# Mutational analysis of a minibinder against a bacterial PIN domain nuclease

The target was the PIN domain nuclease of a bacterial toxin-antitoxin system.

Target sequence: MKLLLDTQAFLWMQVSPERLGPKAIRLVQDPANELLLSSASSWEIAIKYAIDKLPLPEPPSKYVPDRMASSGVTALPIAHSHALHVADLPQHHRDPFDRLIIAQARMDRLTVLTADRTFDKYDVKVRWAA

Starting binder sequence: MAVRMSRENLFRFKEELSKRYSFEMYLGLNGRIEANVYRHRDGSSARLTIVLRGDDNYEVFIYVRGRDERLAREFFEEIMRIALRYEKRR

Predicted starting complex, target first:
Amino acid sequence: MKLLLDTQAFLWMQVSPERLGPKAIRLVQDPANELLLSSASSWEIAIKYAIDKLPLPEPPSKYVPDRMASSGVTALPIAHSHALHVADLPQHHRDPFDRLIIAQARMDRLTVLTADRTFDKYDVKVRWAA
Amino acid sequence: MAVRMSRENLFRFKEELSKRYSFEMYLGLNGRIEANVYRHRDGSSARLTIVLRGDDNYEVFIYVRGRDERLAREFFEEIMRIALRYEKRR
Repeated sequence: MKLLLDTQAFLWMQVSPERLGPKAIRLVQDPANELLLSSASSWEIAIKYAIDKLPLPEPPSKYVPDRMASSGVTALPIAHSHALHVADLPQHHRDPFDRLIIAQARMDRLTVLTADRTFDKYDVKVRWAA
Repeated sequence: MAVRMSRENLFRFKEELSKRYSFEMYLGLNGRIEANVYRHRDGSSARLTIVLRGDDNYEVFIYVRGRDERLAREFFEEIMRIALRYEKRR
């Protein structure tokens, strides 16, 4: 399956894999699954790093691509249609990054890997990261 | 030889090592949890391979490298002593 990682799940893979549940570990280990990271997550990481809310051992412009390559995660770009689809989502989240990830998953028929139970309130397939 | 830990104790073990050493832990391409441990005072290093067996059983394998066999053994014993505090009791 195509598995869209939310930002937290991706970061857990890189620095706190013990926080991933056993089912999530088996999903990301399965070579039949394609792991995707949205540009929305890269954007969130860059912002949080710049405002000192997310320490990284190197700048996000090196860290994120290097860790995507080393963990087999493929980039998922944002199209205008993804960004505009956010307007059609119910108001369960205030976080614009999460809302964009949900919009991409709905439009591209992706399953989301997340520990945030709020994702279950949307019409999107979810697998639990924890 | 592996030290078996619950998920909660693996987290605590990671936190204790992070306070003492340069430490990183990540999910590698093979799907195994890998960790690198570096002791700054003498440059000793260790690699941990962590394998999930079942629902809540993390087997921690410790491999130490160094230029000096005595320092490597000392570092292995130091990490093992810490790891055993977090060992699953059954």

All structures and all changes in binding described here were computed, and none was checked by experiment.

## 1. Position 54

The first candidate changed binder glycine 54 to glutamate, in a loop that only grazed target Pro22 and Arg26. The mutation was predicted to be helpful, and the candidate became the incumbent, the design against which later candidates were compared.

Glu54 itself made only marginal contact with target Arg26, but its neighbours engaged: binder Leu52 packed against that arginine, binder Arg53 hydrogen-bonded to it through the backbone, and binder Asp56 met target Pro22. The benefit may therefore have come from a better seating of the whole segment.

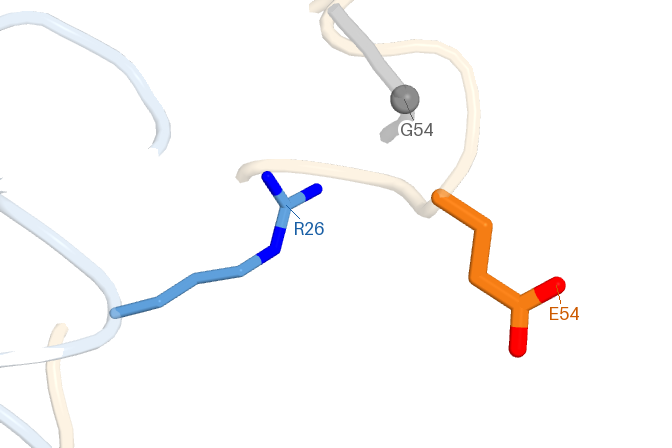
Glycine 54 to glutamate beside target Arg26, with the old side chain in gray, the new one in orange and target residues in blue. Each close-up shows one of several predicted models, with close polar atoms joined by dashes; some don't hold up in repeat predictions, and the text doesn't count them.

## 2. Positions 29 and 33

This candidate changed binder leucine 29 to isoleucine and isoleucine 33 to lysine. The loop residue Leu29 had rested on target Ser71, and Ile33, in the third strand, on target Pro17.

The pair was computed to be highly unfavorable and was discarded. No reliable placement of the binder emerged. A charged lysine may have been ill suited to the nonpolar proline ring, although the two mutations were not separated.

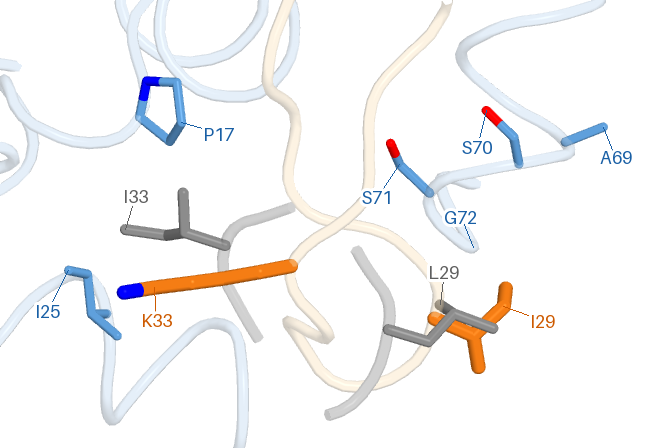
Leucine 29 to isoleucine and isoleucine 33 to lysine, shown with target Pro17, Ile25 and Ala69 to Gly72.

## 3. Positions 28 and 29

Here the binder mutations were glycine 28 to arginine and leucine 29 to arginine. Gly28, in the second strand, had no persistent contact, while Leu29 lay against target Ser71. The modelled interaction got stronger, and both mutations were carried forward.

Arg29 hydrogen-bonded to the backbone of target Val28, Asp30, Asn33 and Gly72 and packed against target Val28 and Leu35. Binder Leu27 also gained contact with target Ile25. Arginine can donate hydrogen bonds to several carbonyls at once, which plausibly suited this site. Arg28 formed no lasting contact, but an indirect contribution could not be excluded.

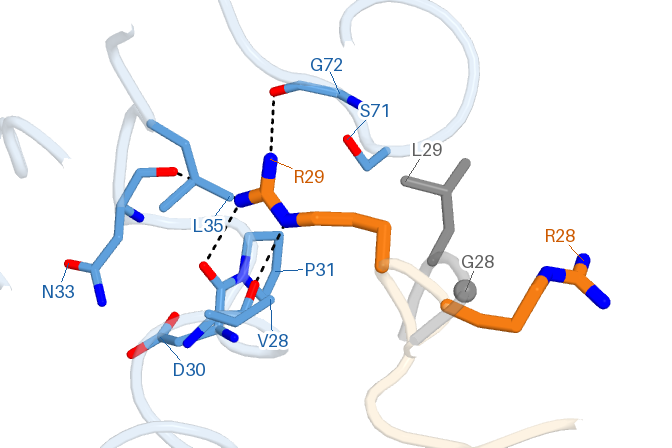
Glycine 28 to arginine and leucine 29 to arginine, with target Val28, Asp30, Pro31, Asn33, Leu35, Ser71 and Gly72.

## 4. Positions 2 and 7

Binder alanine 2 was changed to glycine and arginine 7 to glutamine. Ala2 lay outside the interface, whereas Arg7, in the first helix, hydrogen-bonded to the backbone of target Arg19.

The pair was predicted to be harmless but brought no gain, so the incumbent stayed. Gly2 remained unengaged, and Gln7 bonded to the backbone of target Glu18 and Leu20. A neutral amide could apparently serve in place of arginine here.

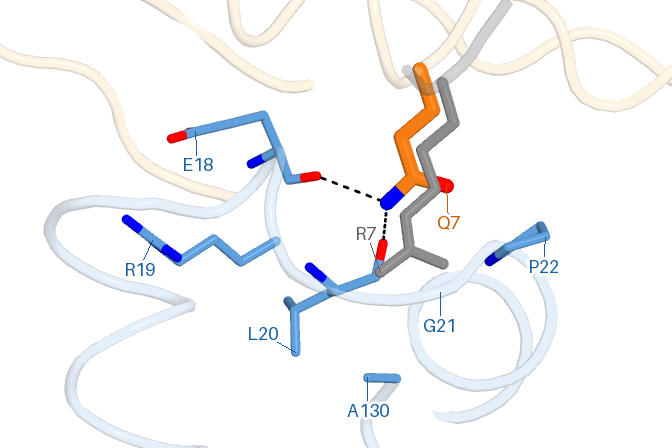
Arginine 7 to glutamine, shown with target Glu18 to Pro22 and Ala130.

## 5. Positions 14 and 65

The next candidate changed binder lysine 14 to histidine and arginine 65 to glutamate. From the first helix, Lys14 hydrogen-bonded to target Ser16 and the Val15 backbone, and both packed against and formed a salt bridge with target Glu18. Arg65, in the fifth strand, had no stable partner on the target.

By the score, the candidate was far inferior and was dropped. His14 kept only packing and a hydrogen bond with Glu18, and Glu65 made no contact. Binder Asp56 also lost its packing on target Pro22 and its salt bridge to target Arg26. The shorter, largely neutral histidine was a likely cause, though this pair alone could not establish that.

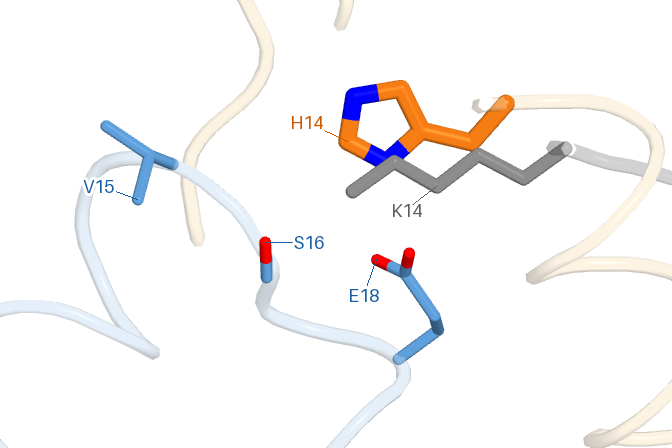
Lysine 14 to histidine, facing target Val15, Ser16 and Glu18.

## 6. Positions 11 and 52

Binder phenylalanine 11 was changed to methionine and leucine 52 to phenylalanine. Phe11, in the first helix, leaned on target Glu18, and Leu52, in the fourth strand, on target Pro22, Ile25 and Arg26. The modelled interaction got much weaker, and neither mutation was kept.

Met11 still met Glu18, but Phe52 reached only Pro22. Three further binder contacts disappeared: Leu27 with target Ile25, Arg53 with target Arg26, and Asp56 with target Pro22. The rigid ring may have been too bulky for this helical surface and displaced its neighbours.

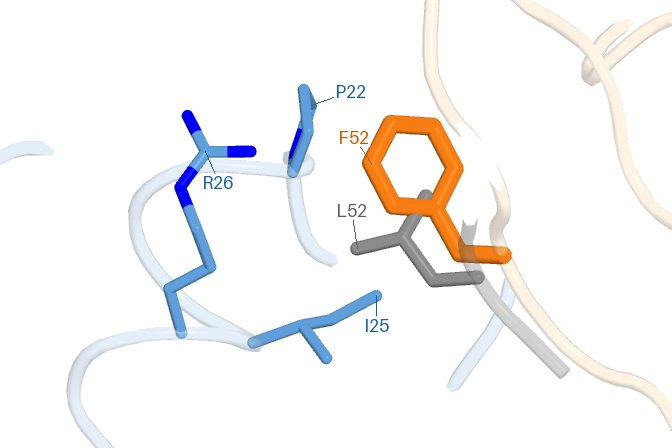
Leucine 52 to phenylalanine, beside target Pro22, Ile25 and Arg26.

## 7. Positions 7 and 53

This candidate combined two binder mutations, arginine 7 to tyrosine and arginine 53 to glutamate. Arg7 bonded to the backbone of target Arg19, and Arg53, in the fourth strand, used its own backbone to bond to target Arg26.

The combination was predicted to be very harmful and was rejected. Both hydrogen bonds nevertheless survived, and Tyr7 added packing against target Leu20, Gly21 and Pro22. The contacts thus did not explain the result, and neither mutation could be singled out.

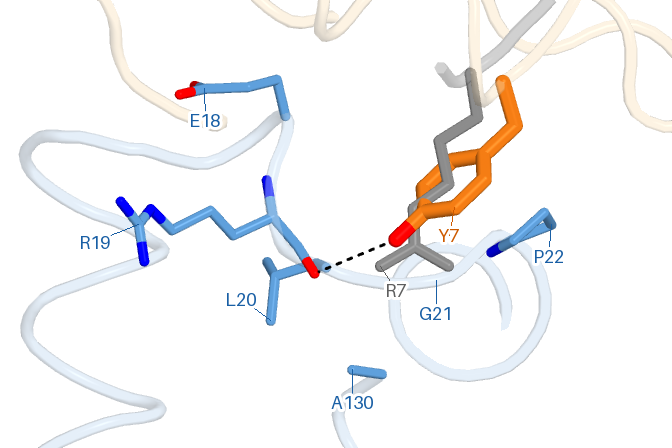
Arginine 7 to tyrosine, shown with target Glu18 to Pro22 and Ala130.

## 8. Positions 52 and 54

Binder leucine 52 to phenylalanine was paired with glutamate 54 to valine. Leu52 covered target Pro22, Ile25 and Arg26, while Glu54 merely brushed Arg26.

This candidate was computed to be strongly unfavorable, leaving the incumbent in place. The binder had no dependable position on the target. A second poor result with Phe52 added to the suspicion that the ring fitted badly, although valine could also have disturbed the loop.

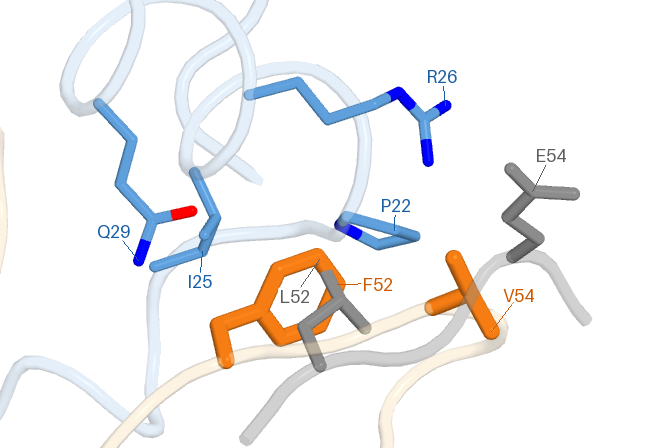
Leucine 52 to phenylalanine and glutamate 54 to valine, with target Pro22, Ile25, Arg26 and Gln29.

## 9. Position 14

Binder lysine 14 to histidine was examined alone, replacing the residue that joined target Val15, Ser16 and Glu18. The modelled interaction got far weaker, and the lysine was retained.

No trustworthy arrangement of the complex was obtained. This mutation was therefore sufficient for a large predicted loss, probably because histidine lacks the reach and steady positive charge of lysine.

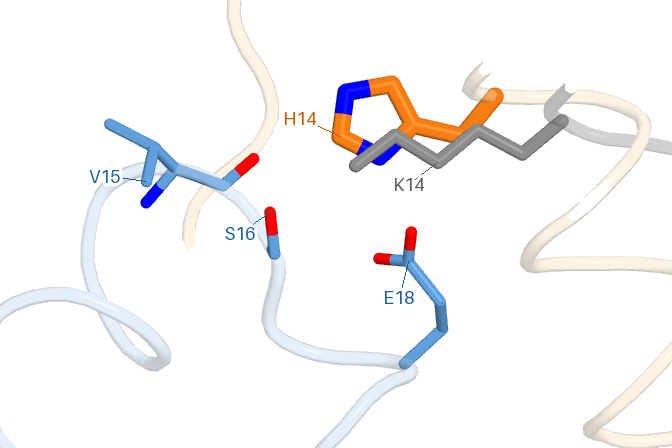
Lysine 14 to histidine as a single mutation, with target Val15, Ser16 and Glu18.

## 10. Positions 11 and 57

Binder phenylalanine 11 was changed to arginine and asparagine 57 to threonine. Phe11 packed against target Glu18, and Asn57, in the fifth strand, had no regular contact with the target. The candidate was superior by the score and became the incumbent.

Arg11 preserved the packing on Glu18, and Thr57 stayed out of the interface, so no new contact accounted for the gain. A positive charge near the glutamate may have helped, though no salt bridge was seen. Alternatively, threonine, which favors strands, may have steadied the binder.

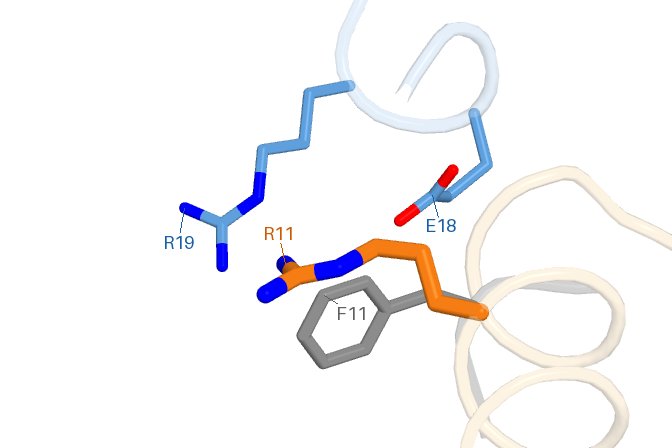
Phenylalanine 11 to arginine, next to target Glu18 and Arg19.

## 11. Position 73

Binder arginine 73 to glutamate reversed a charge in the second helix, at a residue with no sustained target contact. The mutation was computed to be neutral and was not adopted. Glu73 was equally uninvolved, which presumably explained the tolerance.

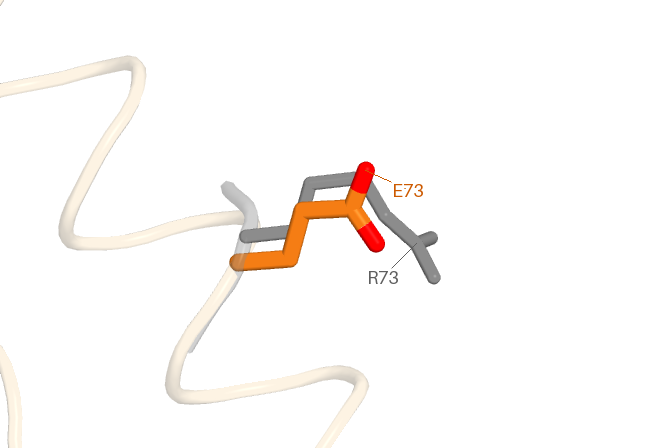
Arginine 73 to glutamate, with no target residue near enough to be drawn.

## 12. Position 9

Binder asparagine 9 to glutamine lengthened a side chain in the first helix that did not engage the target. The modelled interaction was essentially unchanged, and the incumbent stood. Gln9 found no partner either, so this position seemed to contribute little.

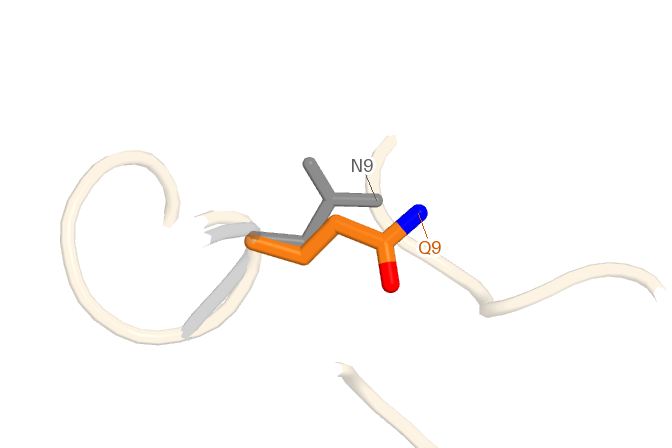
Asparagine 9 to glutamine, with no target residue within drawing range.

## 13. Positions 9 and 14

This candidate joined binder asparagine 9 to glutamine with lysine 14 to histidine. Asn9 was free of the target, whereas Lys14 held target Val15, Ser16 and Glu18.

The pair was predicted to be harmful and was set aside. His14 packed against and hydrogen-bonded to Glu18 but lost the salt bridge and the other two partners. Since Gln9 made no contact and had been neutral alone, the histidine was the probable cause.

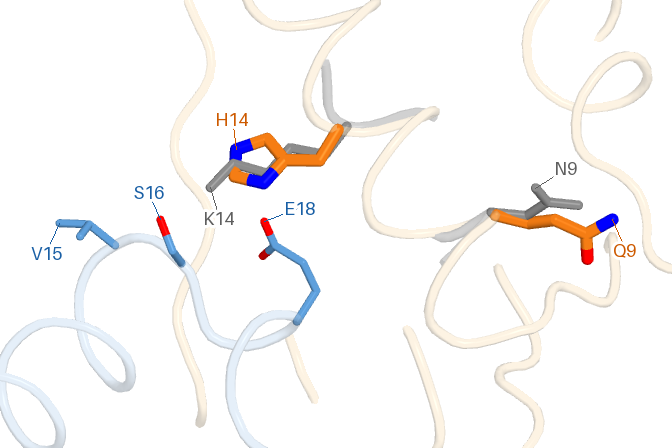
Lysine 14 to histidine and asparagine 9 to glutamine, with target Val15, Ser16 and Glu18.

## 14. Positions 14 and 89

Binder lysine 14 to histidine was combined with arginine 89 to lysine. Lys14 had its bonds to target Val15, Ser16 and Glu18, while Arg89, near the C terminus, had no steady contact.

The candidate was inferior by the score and was not kept. His14 again met only Glu18, without a salt bridge, and Lys89 remained unengaged. The conservative terminal change apparently could not offset the missing bonds.

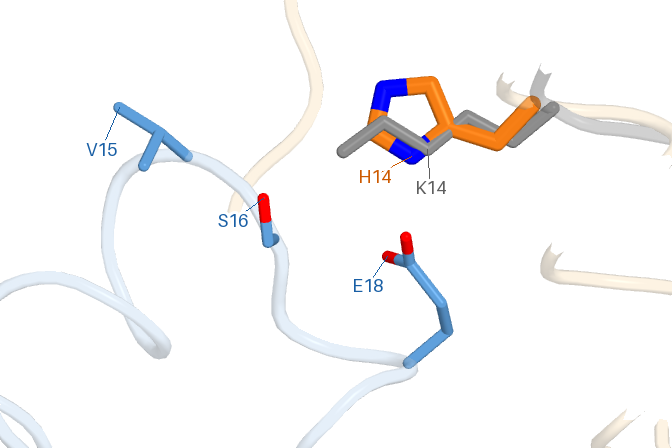
Lysine 14 to histidine, from the candidate also mutated at position 89, with target Val15, Ser16 and Glu18.

## 15. Positions 32 and 85

Binder arginine 32 was changed to leucine in the third strand, and arginine 85 to lysine in the second helix. Neither arginine had a lasting target contact.

Together they were predicted to be harmless, without improving on the incumbent. The replacements also stayed clear of the target, suggesting that position 32 mattered little despite adjoining the interface residue Ile33 of the binder.

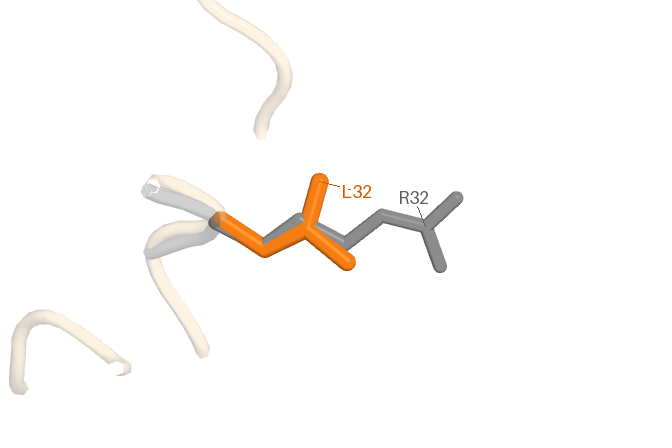
Arginine 32 to leucine, with no target residue close enough to appear.

## 16. Positions 14 and 79

The binder mutations here were lysine 14 to histidine and isoleucine 79 to leucine. Lys14 engaged target Val15, Ser16 and Glu18, and Ile79, in the second helix, lay outside the interface.

The pair was computed to be unfavorable, and the incumbent remained. Leu79 made no contact, and His14 retained only its packing and hydrogen bond with Glu18. The loss of lysine's wider network was again the likeliest reason.

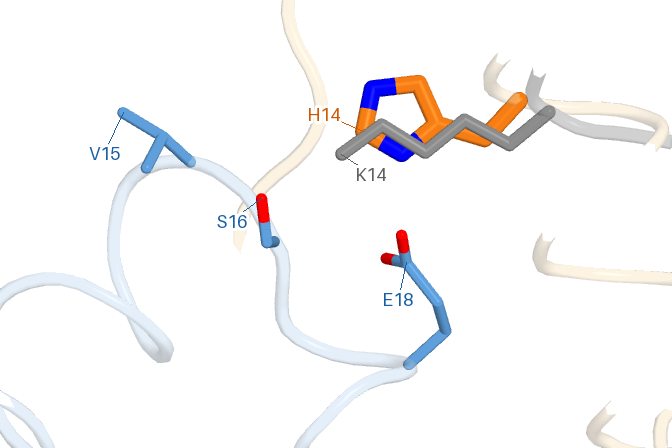
Lysine 14 to histidine, from the candidate also mutated at position 79, with target Val15, Ser16 and Glu18.

## The resulting design and the target's preferences

The best design was candidate 10, which carried Arg11, Arg28, Arg29, Glu54 and Thr57 as its changes from the start. By the score it was far superior to the starting binder, and its interface was predicted with confidence.

Final binder sequence: MAVRMSRENLRRFKEELSKRYSFEMYLRRNGRIEANVYRHRDGSSARLTIVLREDDTYEVFIYVRGRDERLAREFFEEIMRIALRYEKRR

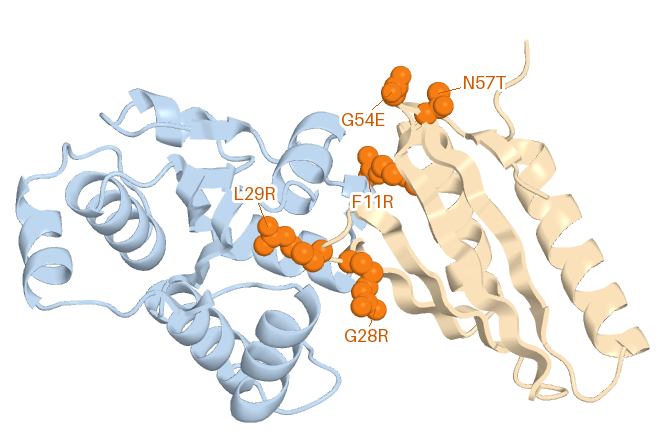
The final complex, with the target in pale blue, the binder in pale orange and side chains that differ from the start as orange spheres.

The predictions favored a long, positively charged side chain at binder position 14, where lysine linked target Val15, Ser16 and Glu18. Binder Leu10 and Arg11 packed against the same glutamate, and position 7 accepted arginine or glutamine as a hydrogen-bonding partner for the nearby target backbone. At binder position 29, arginine, introduced together with Arg28, suited the backbone groups of target Val28, Asp30, Asn33 and Gly72.

Between these polar anchors, the models favored nonpolar packing. Binder Met25 and Ile33 covered target Pro17, binder Tyr26 met target Gln14, and binder Leu27 lay on target Met13, Ile25 and Val28 while pairing its backbone with that of Met13. Binder Leu52 and Tyr58 also packed against target Ile25, and target Arg26 was held by the backbone of binder Arg53 and the acidic binder Asp56.

Histidine at binder position 14 was the clearest substitution to avoid. The predictions also disfavored phenylalanine at 52, Ile29 with Lys33, and Tyr7 with Glu53, although these were seen only in double mutants. Changes confined to positions away from the interface left predicted binding much as it was.